# Substitutions in a minibinder against a bacterial universal stress protein

The target is a bacterial universal stress protein, from a family that helps cells endure adverse conditions. Its binding site is an exposed beta-strand edge, flanked by helices and loops that offer both hydrophobic and charged side chains.

Target sequence: MFNKILVAYDGSDGAKLALEKVTELAKVTSTVLHLLAVGRIPEYAETVSETEEAREQARSYYSKIMEDAADHLKQRGLSAKIHIDFGKPADTILRIAEDLRVDLLVLGTHPHSALRRRVLGATADKVIDHAHCSVLVVRHAG

Starting binder, 78 residues: RRRRPPPELIRRPDGTWEFERDGRRVPLEDAEQVGDALTYRARSSPTEEVFAFAYIGSAISQQFGEFLISHLEKLEAQ

The predicted pose of the binder on its target:
């Protein structure tokens, strides 16, 4: 049985699809859900003051997105712990998954051009290559 | 109510893989064994698919099988 699931969530259509699949999966198990948004600090932020302003803007933006996701989960009888962190997306996702000792890492991706088996997007491909837990990537069938 | 066995992960003689329970079969597309893990694609609805990476024989792999077969059971109940 799953104990902990981490969903990488940025409010995109792919992330919303992943969240829907996690709600279906969680119905058959008793599960602790975590949602993670990864903000990036713009390279133009050169001072401590500019860096802190960028973090606060990103935190405010993702807080709204995460509140919407949490409300959606609550309507389905589920709750999640919210994480907003900063850094390179795949590296941050992998670090948080290790820190929380999650059983399953879930991501969404957008289907686009012709896909090879392992070409799911830069973040998803890197996560799969380095994860120490199971990974599920959800997308629309093309 | 009767307890149901978990789905079995089966490697067929032609090298393909599937989950099976009670005559229901979910083929696992592009399945490849990487060490002790299996990577694959599977339909999770008429318009959606998943790409999975899970260790063979693990509880997580069994739960993916439950998830995929449960979807088929819902469609058949409609």
């Amino acid at each position: 049985m799953f104990n902990k699931i981490l969903v990488a969530y940025d409010g995109s259509d792919g992330a919303k699809l992943a969240l829907e699949k996690v709600t279906e999966l969680a119905k058959v198990t008793s599960t602790v859900l975590h949602l993670l948004a990864v903000g990036r600090i713009p390279e133009y932020a050169e001072t401590v003051s500019e860096t802190e302003e960028a973090r606060e803007q990103a935190r405010s933006y993702y807080s709204k997105i995460m509140e919407d996701a949490a409300d959606h989960l609550k309507q389905r009888g589920l709750s999640a712990k919210i994480h907003i962190d900063f850094g390179k997306p795949a590296d941050t996702i992998l670090r948080i998954a290790e820190d929380l000792r999650v059983d399953l890492l879930v991501l969404g991706t957008h289907p686009h051009s012709a896909l090879r088996r392992r070409v799911l997007g830069a973040t998803a491909d890197k996560v799969i290559d380095h994860a120490h837990c199971s990974v599920l990537v959800v997308r629309h069938a093309g | 109510r009767r307890r149901r066995p978990p789905p079995e992960l089966i490697r067929r003689p032609d090298g393909t893989w599937e989950f099976e329970r009670d005559g229901r079969r979910v083929p696992l597309e592009d399945a490849e064994q990487v060490g002790d893990a299996l990577t694959y694609r599977a339909r999770s609805s008429p318009t959606e698919e998943v790409f999975a990476f899970a260790y063979i024989g693990s509880a997580i792999s069994q739960q993916f099988g439950e998830f995929l077969i449960s979807h088929l059971e819902k469609l058949e109940a409609q």

The binder lays its sixth strand along that edge, with Glu49, Phe51 and Phe53 making backbone hydrogen bonds to target Arg139, Val137 and Val135, respectively. Alongside, the binder's helix presents Ile60, Phe64 and Phe67 to the target.

All structures and binding outcomes here are computational predictions, and none has been measured. Each round is compared with the template, meaning the best design so far.

## Round 1: Phe51Ser

Binder Phe51, in the middle of the pairing strand, rests its ring against target Leu120 and Ile128. With serine there, predicted affinity is much lower.

The variant has no reliable modelled pose. Serine can still make backbone hydrogen bonds, but it is probably too short to cover the hydrophobic surface beside the strand.

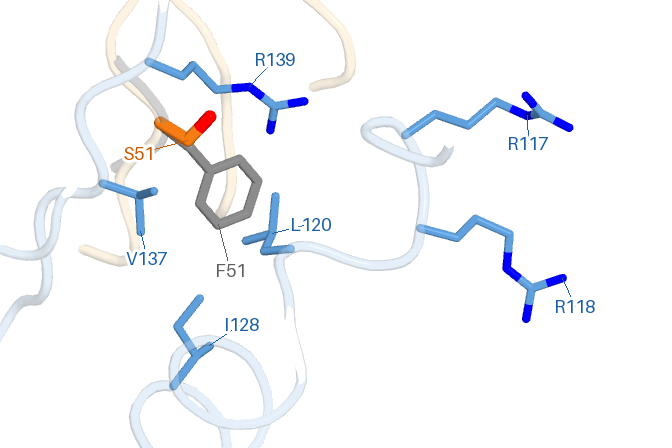
Binder Phe51Ser, with the old side chain in gray, the new one in orange and target residues, including Leu120, Ile128 and Val137, in blue. In every panel, a dashed line is a polar contact in that particular model; the description keeps to bonds found in a majority of the models.

## Round 2: Phe53Tyr

Phe53Tyr adds a hydroxyl to a binder residue that pairs through its backbone with target Val135. Predicted affinity is essentially unchanged, and the starting design remains the template.

Tyrosine keeps the backbone bond and leans against target Ile128 and Val135. That extra packing apparently offers little net benefit.

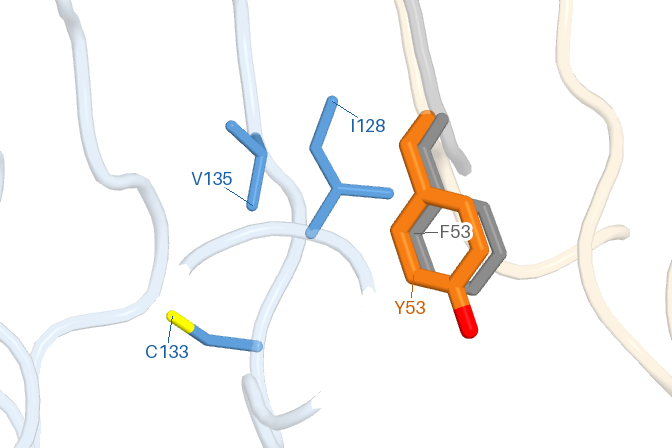
Binder Phe53Tyr beside target Ile128, Cys133 and Val135.

## Round 3: Phe53Tyr + Phe67Asn

The same tyrosine now comes with Phe67Asn, which removes a ring on the binder's helix that lies against target Glu24 and Leu25. The pair is expected to hurt.

No dependable contacts can be read from this model. Since Phe53Tyr alone is neutral, the likelier cause is Phe67Asn, whose small polar amide would be poor cover for the target's leucine.

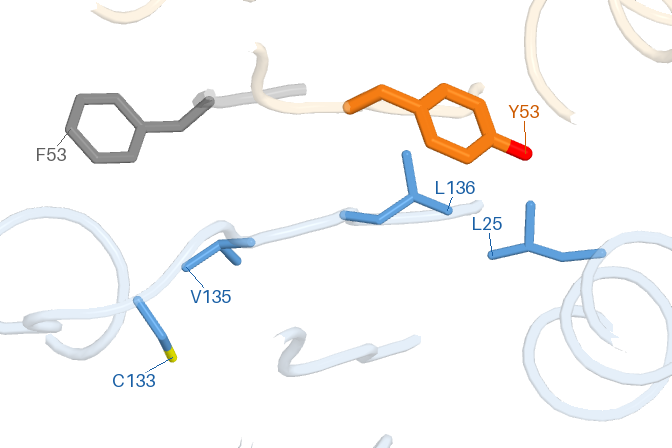
Binder Phe53Tyr, superimposed on the template's pose, with target Leu25, Cys133, Val135 and Leu136.

## Round 4: Phe51Glu + Ile60Ala

Glutamate replaces the binder ring that contacts target Leu120 and Ile128, while alanine shortens binder Ile60, which sits against target Asp103 and Ser134. Predicted affinity is lower.

The binder's placement becomes uncertain. Both substitutions remove hydrophobic bulk, a plausible cost, but this round cannot apportion it between them.

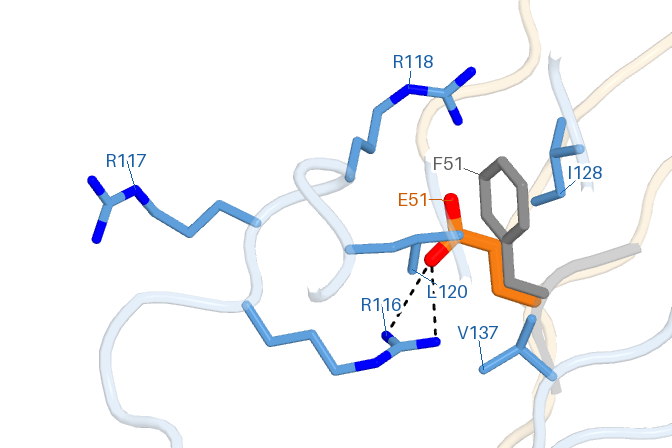
Binder Phe51Glu near target Arg117, Leu120, Ile128 and Val137.

## Round 5: Phe64Lys

Binder Phe64 reaches from the helix onto Leu104 and Leu136 of the target's sheet. Changing it to lysine is expected to hurt badly.

Without a trustworthy pose, the explanation rests on chemistry. Leucines offer nothing to compensate an ammonium group for the water it loses on burial, and a flexible chain probably fits them less well than a broad ring.

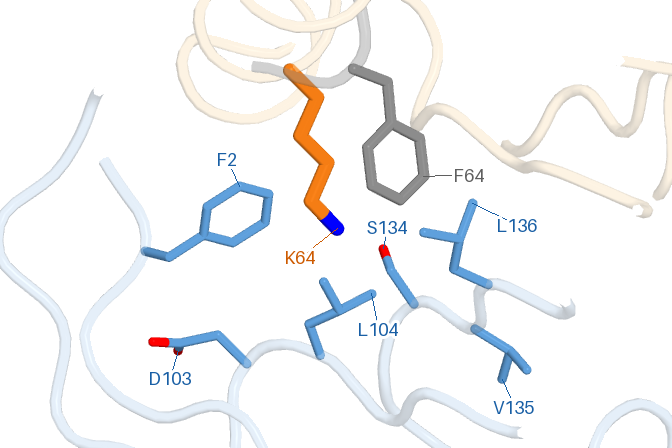
Binder Phe64Lys, overlaid on the template's pose, with target Phe2, Leu104 and Leu136.

## Round 6: Glu32Asp + Glu49Tyr

Binder Glu32, which only grazes target Arg117, becomes aspartate. Binder Glu49, which forms a salt bridge with target Arg139 and lies against Ala141, becomes tyrosine. Together they give a lower predicted affinity.

The new contacts are too uncertain to describe. Losing the salt bridge seems more serious than shortening a peripheral acid, although neither substitution is isolated here.

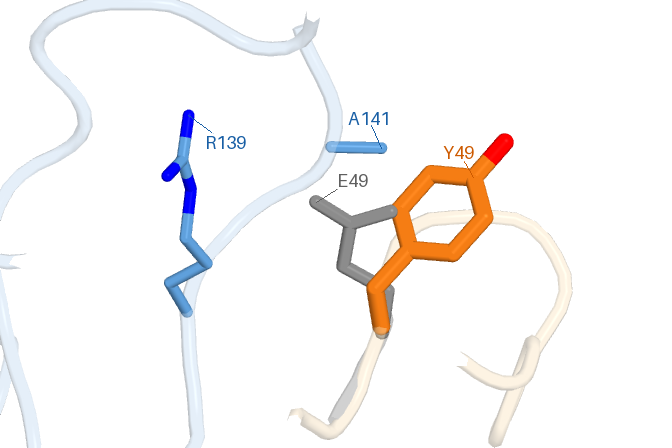
Binder Glu49Tyr with target Arg139 and Ala141.

## Round 7: Glu48Ile

Binder Glu48 lies along target Leu17 and Lys21, with its carboxylate pairing with the lysine's charge. Isoleucine in its place is expected to hurt.

The model does not settle on a convincing complex. The missing salt bridge could contribute, as could the fit of a bulky branched side chain, so this does not establish that the charge is required.

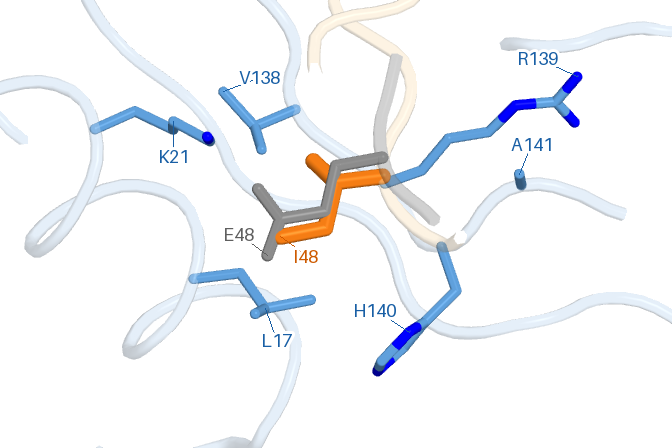
Binder Glu48Ile among target Leu17, Lys21 and Val138.

## Round 8: Glu49Arg

Glu49Arg reverses the charge of the binder residue that forms the salt bridge to target Arg139. Predicted affinity falls far below the template's.

There is no reliable pose to inspect, but an attraction has presumably become a repulsion between arginines. Taken with round 6, this suggests a preference for an acid at position 49.

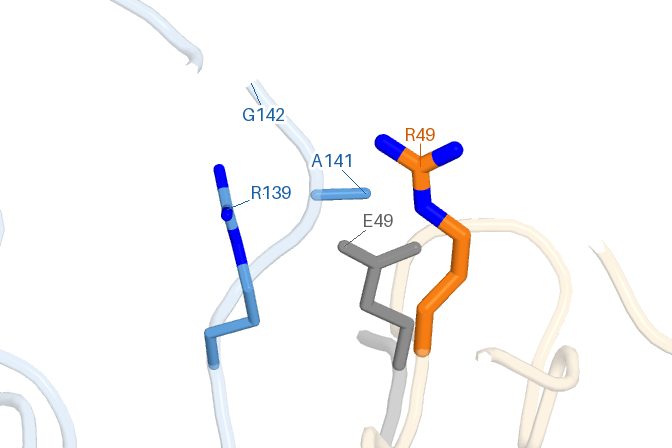
Binder Glu49Arg alongside target Arg139, Ala141 and Gly142.

## Round 9: Phe51Asp + Gln63Arg

Aspartate takes the place of binder Phe51 over target Leu120 and Ile128, and arginine replaces binder Gln63, which just brushes target Leu25 and Thr29. The combination is expected to hurt severely, and the template is still the starting design.

The variant cannot be positioned with confidence. A short polar residue at position 51 recalls the serine of round 1 and may fail for the same reason, though the arginine's share is unknown.

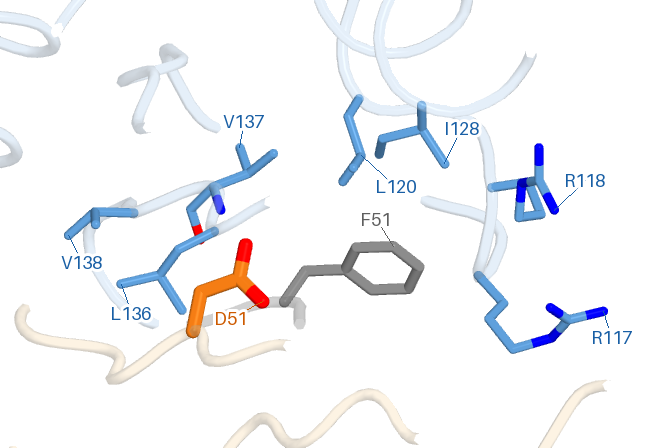
Binder Phe51Asp, placed in the template's pose, near target Leu120, Ile128 and Val137.

## Round 10: Phe53Lys

Lysine replaces binder Phe53, whose contact in the template is its backbone pairing with target Val135. Predicted affinity is much higher, and this variant becomes the template.

Lys53 preserves the pairing and donates hydrogen bonds to the backbone of target Ile128 and Ala131, where a helix gives way to a loop. Carbonyl oxygens at the end of a helix often lack partners, so an ammonium group probably suits this spot as a cap, a role phenylalanine cannot fill. Elsewhere, binder Tyr55 gains a hydrogen bond to the backbone of target His132, while binder Glu48 loses its packing against target Lys21 but keeps the salt bridge.

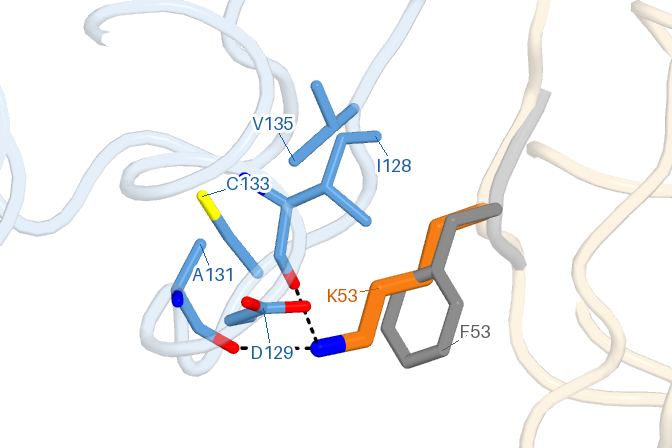
Binder Phe53Lys with target Ile128, Asp129, Ala131 and Val135.

## Round 11: Ile60Ala + Gln63Arg

On the binder's helix, Ile60 becomes alanine and Gln63 becomes arginine. In the current template the isoleucine contacts target Ser134, and the glutamine scarcely reaches target Thr29. The pair is expected to help, and both substitutions are carried forward.

Ala60 and Arg63 both settle against target Phe2, and the arginine also hydrogen-bonds to the backbone of target Glu24. The smaller residue may make room for the target's ring while the longer one covers it, but neither can be credited alone. Each appeared earlier beside a Phe51 substitution, which may have masked any benefit.

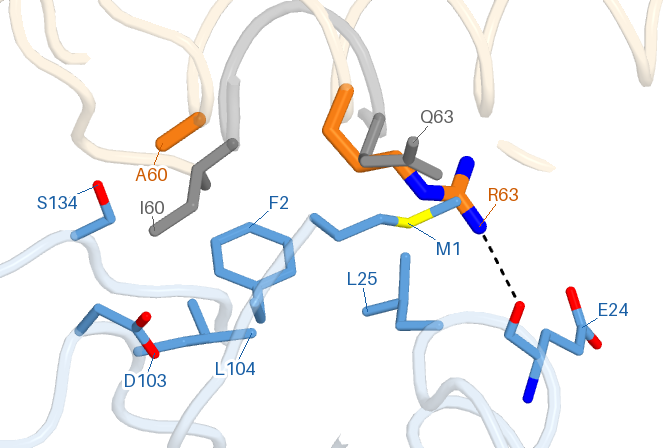
Binder Ile60Ala + Gln63Arg with target Phe2, Glu24, Leu25 and Ser134.

## Round 12: Thr47Asp + Phe51Asp

Aspartate replaces both binder Thr47, a loop residue whose backbone bonds to target Ala141, and binder Phe51, which now lies against target Leu120 and Arg139. The result is a far lower predicted affinity.

Both backbone interactions survive, and Asp51 touches Leu120 and even forms a salt bridge with Arg139, so the contacts alone do not explain the drop. A short carboxylate may be costly to hold so near a hydrophobic surface. That would agree with round 9, although Thr47Asp could also contribute.

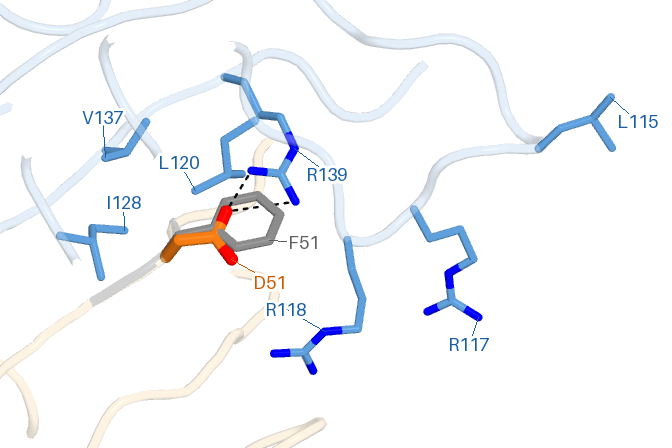
Binder Phe51Asp beside target Leu120, Ile128, Val137 and Arg139.

## Round 13: Thr39Val + Glu48Val

Valine goes in for binder Thr39, at the fringe of target Ile128, and for binder Glu48, which contacts target Leu17 and Val138 and pairs with Lys21. Predicted affinity stays about level, so neither substitution is kept.

Val39 now meets Ile128, and Val48 rests on Leu17 and Lys21. New hydrophobic contact may offset the lost salt bridge. Why valine is tolerated when isoleucine is not remains unclear, since the template and the accompanying substitution also differ from round 7.

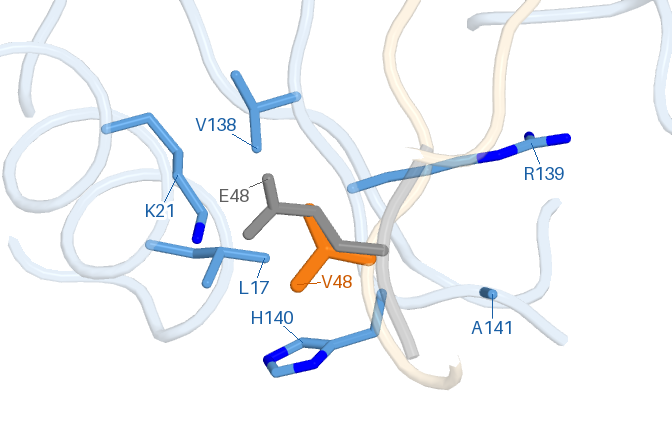
Binder Glu48Val near target Leu17, Lys21 and Val138.

## Round 14: Lys53Arg

Binder Lys53 lies against target Ile128 and hydrogen-bonds to the backbone there and at Ala131. Exchanging it for arginine keeps the positive charge. The substitution is expected to hurt, and lysine stays.

Arg53 retains the bond to Ala131 and the strand pairing with target Val135, but loses its hold on Ile128. Charge alone seems insufficient: the compact tip of lysine probably fits between these carbonyls better than a broad, flat guanidinium group.

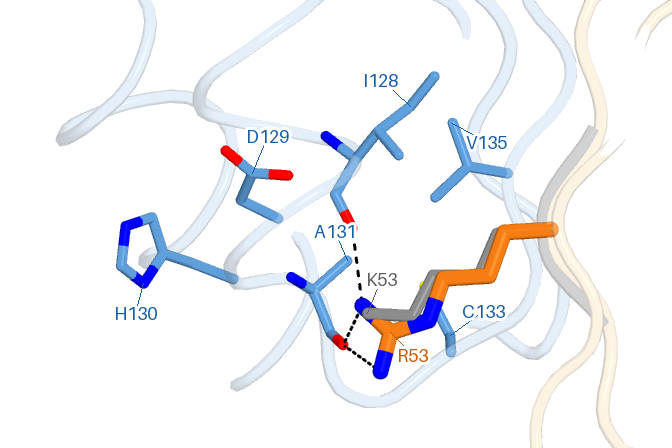
Binder Lys53Arg with target Ile128, Ala131 and Val135.

## Round 15: Ser44Leu

Ser44, on the binder's fifth strand, makes only glancing contact with target Lys21. With leucine there, predicted affinity is higher, and the substitution joins the template.

Leu44 lies against Lys21, probably taking advantage of the hydrocarbon stretch below the lysine's charged tip. On the binder's helix, His71 also gains a hydrogen bond and Lys74 a salt bridge, both to target Glu24. Part of the benefit may therefore come from a small adjustment in how the helix sits.

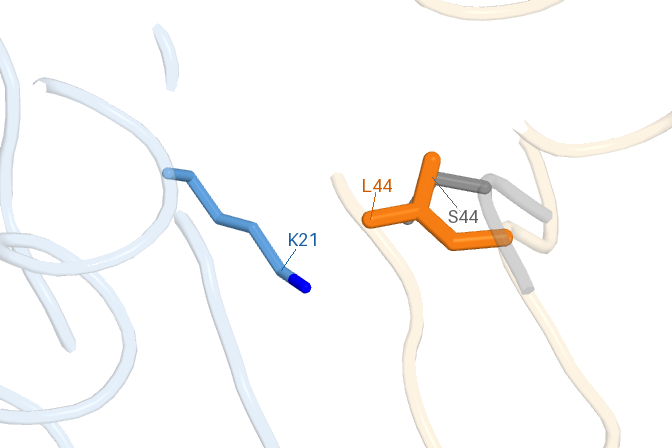
Binder Ser44Leu next to target Lys21.

## Round 16: Glu48Val + Phe51Glu

Valine replaces binder Glu48, which touches target Leu17 and pairs with Lys21, and glutamate replaces binder Phe51 against target Leu120 and Arg139. Predicted affinity hardly moves, and the template is retained.

Val48 keeps the Leu17 contact. Glu51 holds the backbone pairing with target Val137, reaches Ile128 and forms a salt bridge with Arg139, but it also approaches the like charge of target Asp125. Binder Glu49, meanwhile, slips off target Ala141. These gains and losses may roughly cancel. Glutamate's extra methylene could let it cover hydrophobic surface while carrying its charge farther out than aspartate can, though the loss in round 4 suggests that this tolerance depends on the rest of the interface.

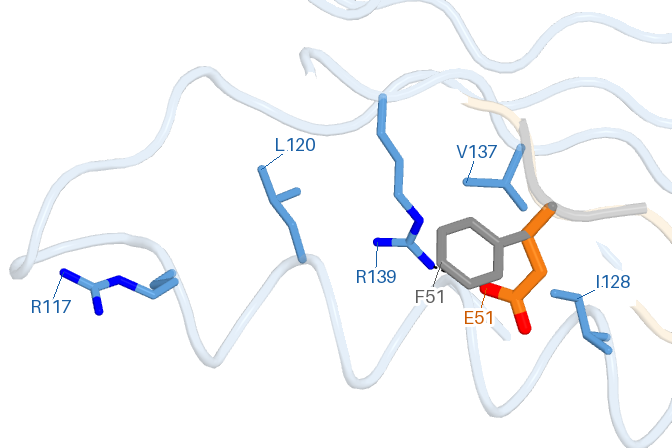
Binder Phe51Glu among target Leu120, Ile128, Val137 and Arg139.

## The best design and what the target wants

The best design is the variant from round 15: RRRRPPPELIRRPDGTWEFERDGRRVPLEDAEQVGDALTYRARLSPTEEVFAKAYIGSAASQRFGEFLISHLEKLEAQ

It carries Ser44Leu + Phe53Lys + Ile60Ala + Gln63Arg. Its predicted affinity is much higher than that of the starting design, and its interface is modelled with confidence.

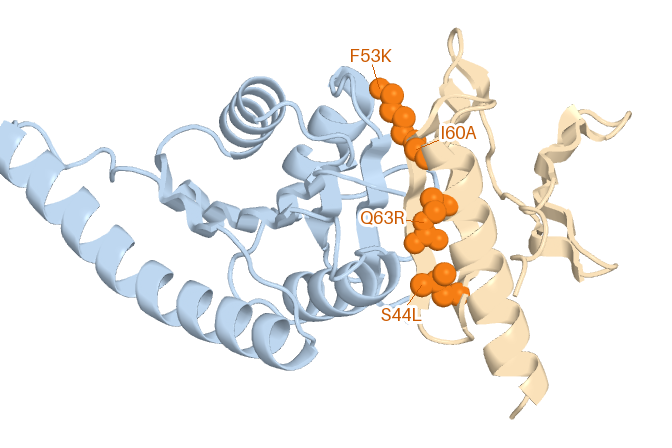
The whole final complex, with the target in pale blue, the binder in pale orange and the side chains that differ from the start as orange spheres.

The predictions favor a binder that pairs a strand with target Val135, Val137 and Arg139, then matches each side chain to its surroundings. Binder position 53 is best served by lysine, which reaches the backbone of target Ile128 and Ala131. Position 49 favors glutamate opposite target Arg139, and phenylalanine is the safest choice at 51, over target Leu120. Glutamate suits position 48, although valine is tolerated in the combinations tried.

Away from that strand, the models favor phenylalanine at binder position 64, against target Phe2, Leu104 and Leu136, and at 67, against target Lys21, Glu24 and Leu25. They also prefer binder Ala60 and Arg63 together around target Phe2, and binder Leu44 along target Lys21.

The predictions argue against short polar residues at binder position 51, a positive charge at 49 or 64, arginine in place of lysine at 53, isoleucine at 48, and probably a small polar residue at 67.